Engineer: The target is YwnH, a putative phosphinothricin acetyltransferase from Gammaproteobacteria, and the binder is a nanobody.

Target sequence: MSALSLSVRPASIEDAPMILSIFLESEAQADVKGGINLISVMEWIENATEQHPLWVQESAGQIVGWCSLERFYGLPALDGAVEIALYIAAAYQRQGCGHWLLNHIAQQAAQMGIHTLVAYILGSNQKSNHFFMKNGFQEWGCLPNVVRSAGLKGDLKLLGRQLS

Starting nanobody: ELQLVESGGGLVQAGGSLTVSCAASGRTFSSYILAWSRQAPGKERELVAGIDVDGETGYADTVKGRFTISRDNAKNTLYLQMNSLKPEDTAMYYCAAYEPATSPSTTGFKYWGQGTQVTVSG

A model of the two together, with the target as the first chain:
Amino acid sequence: MSALSLSVRPASIEDAPMILSIFLESEAQADVKGGINLISVMEWIENATEQHPLWVQESAGQIVGWCSLERFYGLPALDGAVEIALYIAAAYQRQGCGHWLLNHIAQQAAQMGIHTLVAYILGSNQKSNHFFMKNGFQEWGCLPNVVRSAGLKGDLKLLGRQLS
Amino acid sequence: ELQLVESGGGLVQAGGSLTVSCAASGRTFSSYILAWSRQAPGKERELVAGIDVDGETGYADTVKGRFTISRDNAKNTLYLQMNSLKPEDTAMYYCAAYEPATSPSTTGFKYWGQGTQVTVSG
């Protein structure tokens, strides 16, 4: 296998199956089911814009991860803050792909005039909480007992990072 | 150029069934992701079912368990079997095809037809 050569590009509809597969791996690892399917992802891609993009991370023509920047809240005063979602395929985890992607996206977001990244992470998802904290995010809040899935109850952590 | 023509729409009583189809011409669509969308009067167009090149499907919550999407690549035709129809399923139904290796349109689907009307009474 050649060394990983990583790049980022906008998602296209043909990416929807792989984006879904990576997302569902993450749900399985977190023991949460949310009902996301192929048309959900197709809608995400169709609704993406230059201001709120959905990008795929590639190595050697393979999608290894994806990331989106979403509108954080519906008030214009908050347009400089975005919610970040970031997912790495299980086969490529712990190989630096997540750190590379987050650093690349933070630089792109700053160039786009975004000053704040926000991530919503399940309180029980220790790996994701650790990953974001290691990458300059801080816990800005905790929404207690708002996660309900198959009889499970849990907290939702609000992690944030200022870019400027 | 890929052309899509829907057919099979009509009037049906609530609880009934109907199959709509979409015939493609000009090119084969075997490598395309395909979908059905619908638009009711005064409402935005919504995706209701999708099927990828490997035959994996997805459905909107409002139609899960009642609608089945399928494709027949040999006949260059996409189908939507609609069962247990409700008045709220009344809409113009459009098929859509997404060209492989093409950037997504910010306005939606890459190719679509003129639509076929489904009206559910009762």

Which part of the target are we looking at?

Analyst: The site spans two helices and the neighbouring loops and strands, in the target stretches from R9 to P17 and G35 to W55. Numbering is sequential along each chain, with no antibody scheme. Every structure and outcome here comes from computational prediction, not from an experiment.

Engineer: What does A101D+T106Y+F109V, all in the binder's CDR3, do?

Analyst: The predicted effect is negative. Neither the starting nanobody nor this variant can be placed reliably on the target, so contacts cannot explain the difference.

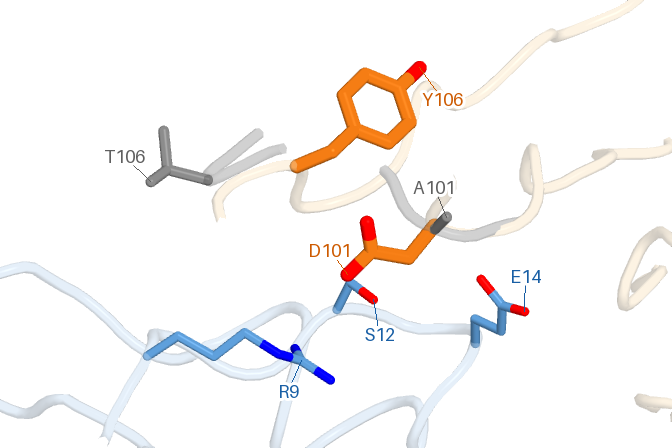
T106Y and A101D near target R9, S12 and E14, with the old binder laid onto the new pose, old side chains gray, new ones orange and target residues blue. Each close-up shows one of several predicted models, with close polar atoms joined by dashes; only those that persist from model to model count as bonds in the text.

Engineer: And T57E+Y98F, in CDR2 and CDR3?

Analyst: This is expected to be a weaker binder than the start. It adds a negative charge and removes the tyrosine hydroxyl, but its placement is too uncertain to interpret.

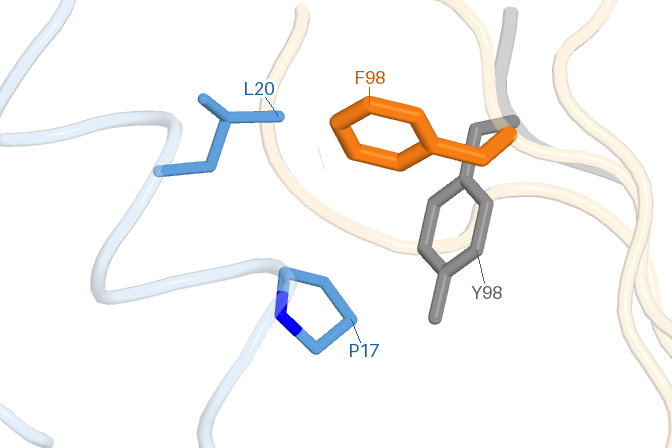
Y98F with target P17 and L20, the old binder laid onto the new pose.

Engineer: How about V53E+P100V in the same loops?

Analyst: The predicted effect is negative. Replacing proline could loosen CDR3, though there is no dependable interface to check that against.

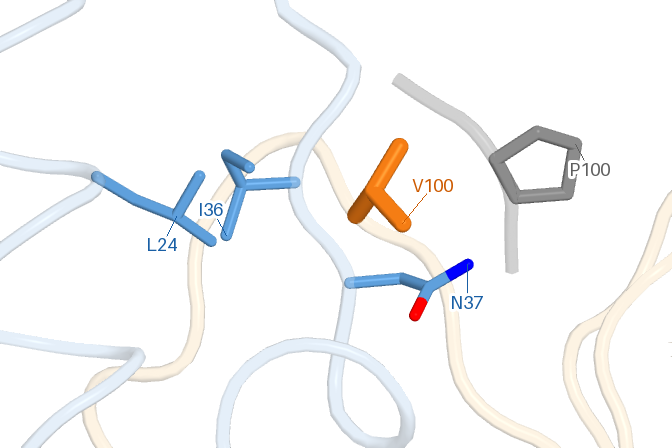
P100V with target L24, I36 and N37, the old binder overlaid on the new pose.

Engineer: What about A35S+Y98F+F109Y, in CDR1 and CDR3?

Analyst: A weaker binder is expected. Each substitution only adds or removes a hydroxyl, and the pose remains unresolved.

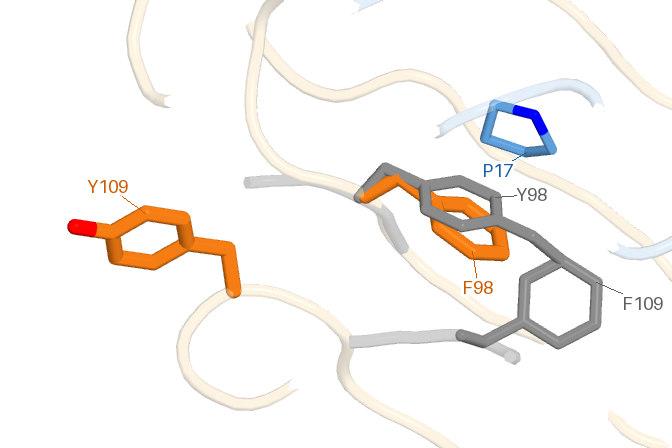
Y98F and F109Y with target P17, the old binder overlaid on the new pose.

Engineer: How does Y98L+P104I fare?

Analyst: Its predicted effect is negative. Putting these aliphatic side chains into CDR3 leaves the binding mode unclear.

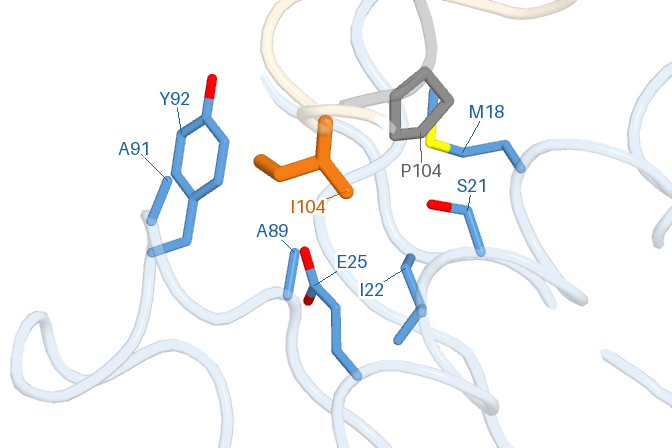
P104I with target M18, S21, I22 and Y92, the old binder laid onto the new pose.

Engineer: And Y59T+S105I?

Analyst: It is expected to be a weaker binder. CDR2 loses an aromatic ring and CDR3 becomes more hydrophobic, with no trustworthy contacts to compare.

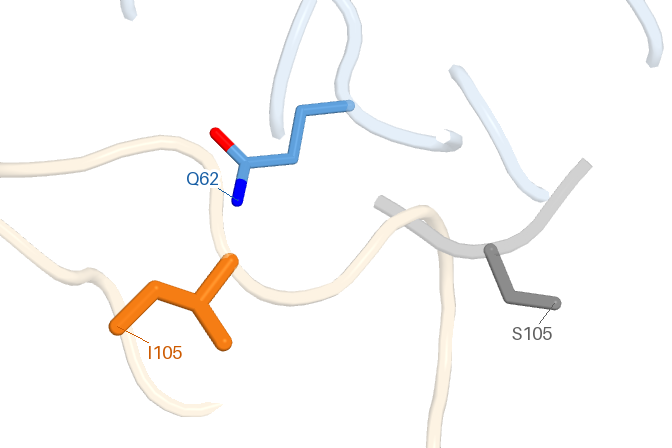
S105I with target Q62, the old binder superimposed on the new pose.

Engineer: What comes of Y98F+S103G+G108L?

Analyst: The predicted effect is negative, so the start is still the running best. Moving a glycine within CDR3 may change where the loop bends, but the placement stays uncertain.

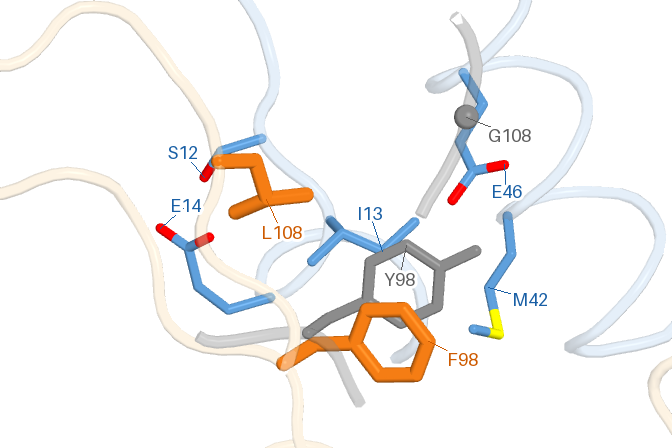
Y98F and G108L with target S12, I13, E14, M42 and E46.

Engineer: How about V53K+P104Y, in CDR2 and CDR3?

Analyst: The predicted effect is positive, and both substitutions enter the running best. The nanobody now has a credible pose, yet neither K53 nor Y104 touches the target consistently. Their contacts do not explain the gain, and neither can take the credit alone.

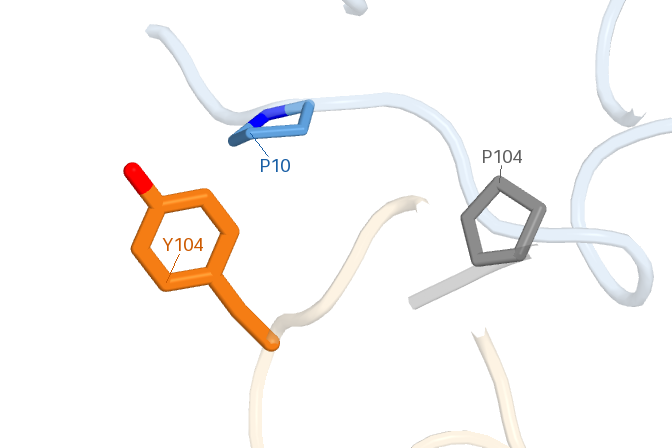
P104Y with target P10, the old binder laid onto the new pose.

Engineer: From that design, what does Y98D+Y104L do?

Analyst: It is expected to be a much weaker binder. In the running best, binder Y98 rests against target I13, M42 and E46 and hydrogen bonds to E46. The variant has no reliable pose. Aspartate would remove the ring and bring a negative charge near that glutamate, a plausible cause, although position 104 changes too.

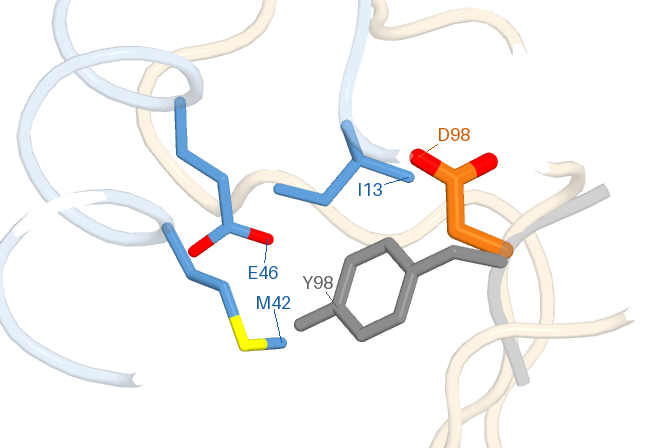
Y98D with target I13, M42 and E46, the variant laid onto the earlier pose.

Engineer: What about I33A+D52L+A101V, one in each CDR?

Analyst: The predicted effect is large and positive, and all three are carried forward. Binder D52 contacts only target P17, whereas L52 lies against E14, P17 and M42. Binder I33 previously covers those same residues, while the smaller A33 meets target I13. At binder position 101, a backbone hydrogen bond to target E14 gives way to a glancing contact with S12.

The pose also shifts. Binder framework residue L47 gains a backbone hydrogen bond to target E43, binder E56 reaches target L38, and binder K110 meets target E46, while binder Y98 leaves M42. Leucine probably suits the proline and methionine better than aspartate does, and avoids a like charge beside E14. Alanine may make room for it, but the trial does not separate their contributions.

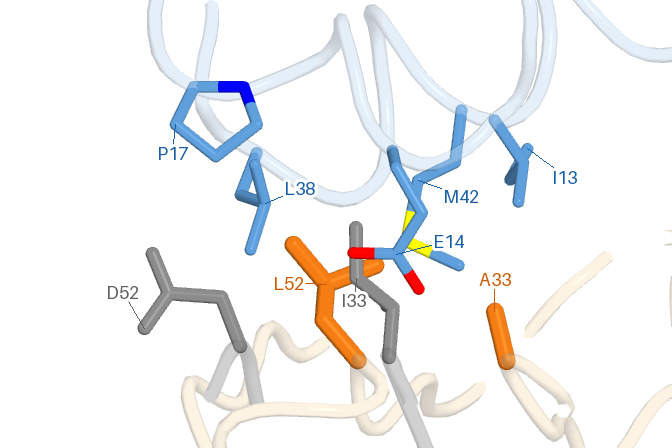
D52L and I33A with target I13, E14, P17, L38 and M42.

Engineer: And A33K+G50R+Y104L, also across the three loops?

Analyst: A far weaker binder is expected, and its placement becomes uncertain. In the running best, binder A33 sits against target I13, and binder G50 grazes I39 and M42, so long, charged replacements may crowd a hydrophobic patch. Binder Y104 by now nestles among target P10, A48, T49, P53 and W55 and hydrogen bonds to the L54 backbone. A leucine side chain cannot supply that bond.

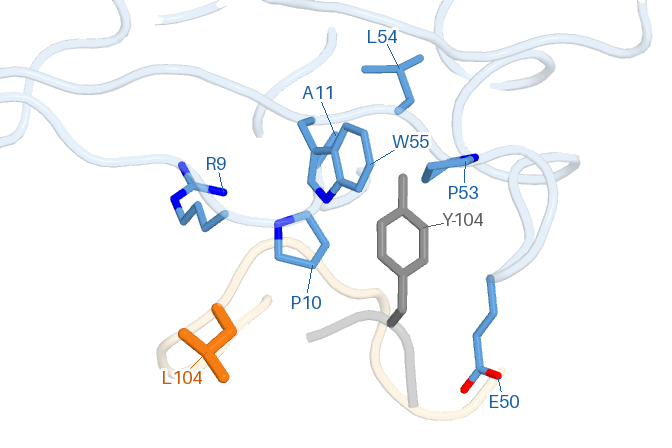
Y104L with target P10, P53, L54 and W55, the variant overlaid on the earlier pose.

Engineer: How does E56M+V101A+Y104R fare?

Analyst: The predicted effect is strongly negative. In CDR2, M56 keeps the glutamate's contacts with target P17 and L38, and in CDR3, A101 brushes target S12 as valine does. Binder R104, however, loses all the tyrosine's steady contacts. That makes it the likeliest cause, though it is not isolated. A flexible, charged chain presumably fits near the target's prolines less well than a flat ring.

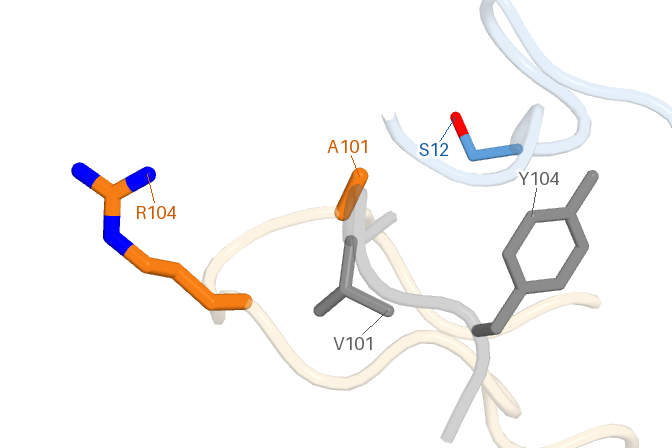
Y104R and V101A with target S12, the old binder laid onto the new pose.

Engineer: What does P100Y+T106E in CDR3 do?

Analyst: This is expected to be a stronger binder, and it becomes the running best. Binder P100 has no lasting target contact, whereas Y100 lies against target R9. Aromatic rings often pair well with arginine, which may account for the gain. Binder position 106 makes no steady contact before or after, but an indirect contribution remains possible. Meanwhile, binder K110 loses its packing against target E46.

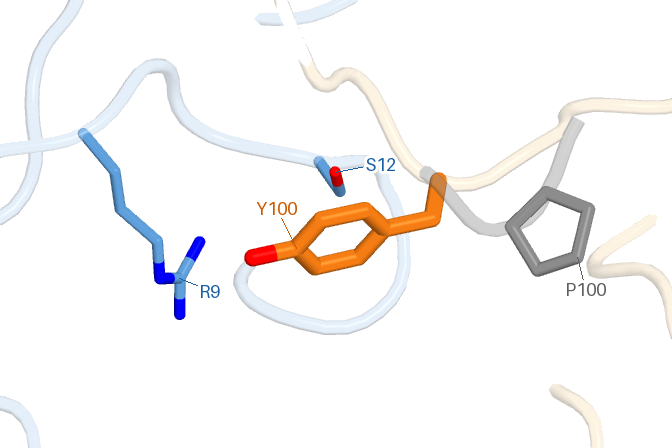
P100Y with target R9 and S12.

Engineer: How about L34W+G50M+T57I, in CDR1 and CDR2?

Analyst: The predicted effect is large and negative. The original residues touch the target only lightly: binder L34 at M42, binder G50 at I39 and M42, and binder T57 at L38. With all three enlarged, no dependable pose remains. The bulk may obstruct the interface or disturb the nanobody's own packing.

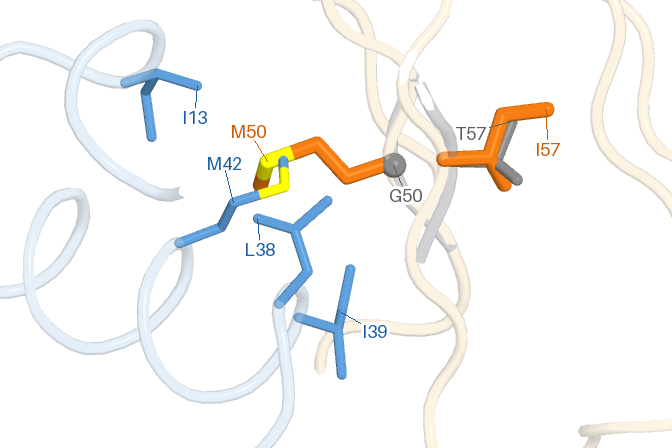
G50M and T57I with target I13, L38, I39 and M42, the variant laid onto the earlier pose.

Engineer: And E56R+V101Y?

Analyst: That is expected to be a much weaker binder. In the running best, binder E56 contacts target P17 and L38, while binder V101 now rests on target P10 and hydrogen bonds through its backbone to S12. The variant cannot be placed reliably. Either the charge reversal or the larger ring could be responsible.

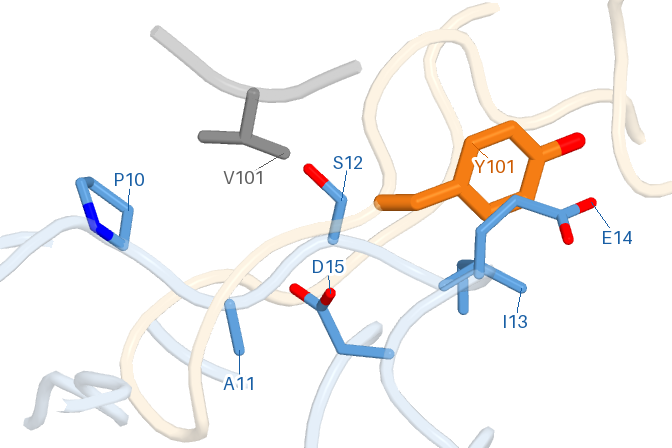
V101Y with target P10 through D15, the variant overlaid on the earlier pose.

Engineer: What comes of Y32F+L52D+Y104P?

Analyst: Its predicted effect is strongly negative, and the pose becomes uncertain. Binder Y32 in CDR1 has no steady target contact to lose. The other substitutions restore starting residues, removing the leucine that covers target E14, P17 and M42 and the tyrosine that bonds to target L54. Those losses seem the likelier explanation.

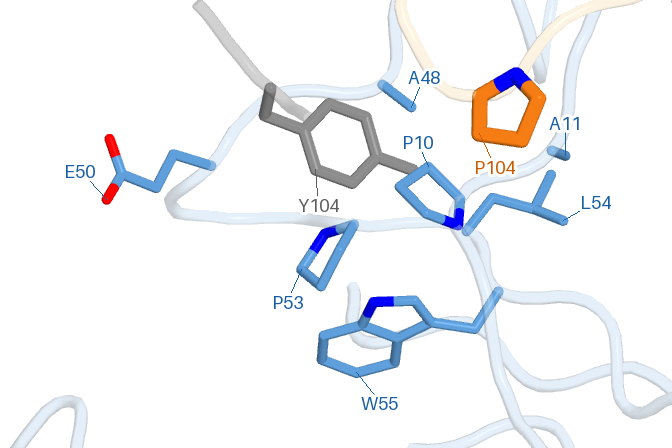
Y104P with target P10, A48, E50, P53 and L54, the variant laid onto the earlier pose.

Engineer: Which design is best overall?

Analyst: It carries I33A+D52L+V53K+P100Y+A101V+P104Y+T106E. Its modelled interface is confident, and it is expected to be a much stronger binder than the start.

Final nanobody: ELQLVESGGGLVQAGGSLTVSCAASGRTFSSYALAWSRQAPGKERELVAGILKDGETGYADTVKGRFTISRDNAKNTLYLQMNSLKPEDTAMYYCAAYEYVTSYSETGFKYWGQGTQVTVSG

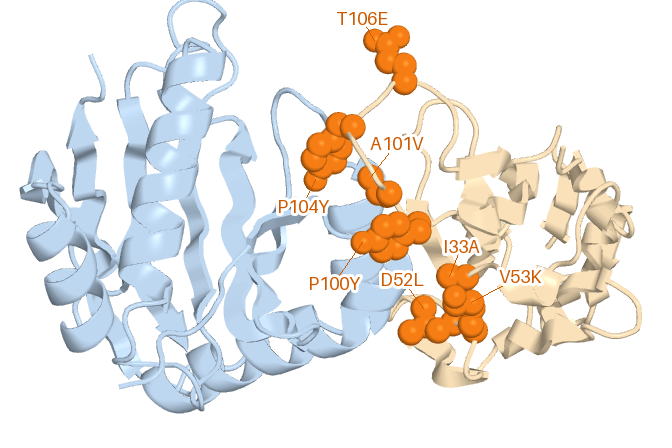
The whole final complex, with the target pale blue, the binder pale orange and side chains that differ from the start as orange spheres.

Engineer: So what does this target want from a binder?

Analyst: The predictions favor tyrosines in CDR3. Binder Y104 sits among target P10, A48, T49, E50 and P53 and hydrogen bonds to the L54 backbone. Binder Y98 covers target I13 and bonds to E46, and binder Y100 meets target R9. They also favor modest hydrophobic side chains: binder L52 against target E14, P17 and M42, binder A33 against I13, and binder V101 against P10.

Around these, the backbones of binder L47, K53, Y59 and V101 hydrogen bond to target E43, E14, N37 and S12, respectively. Binder K110 bonds to the backbone of target E46, and binder E56 lies against target P17 and L38.

The predictions disfavor replacing binder Y98 or Y104, aspartate at 52, bulky or charged residues at 33 and 50, and arginine at 56 combined with tyrosine at 101. Since every trial changes several positions, each of these preferences is an inference from combined substitutions.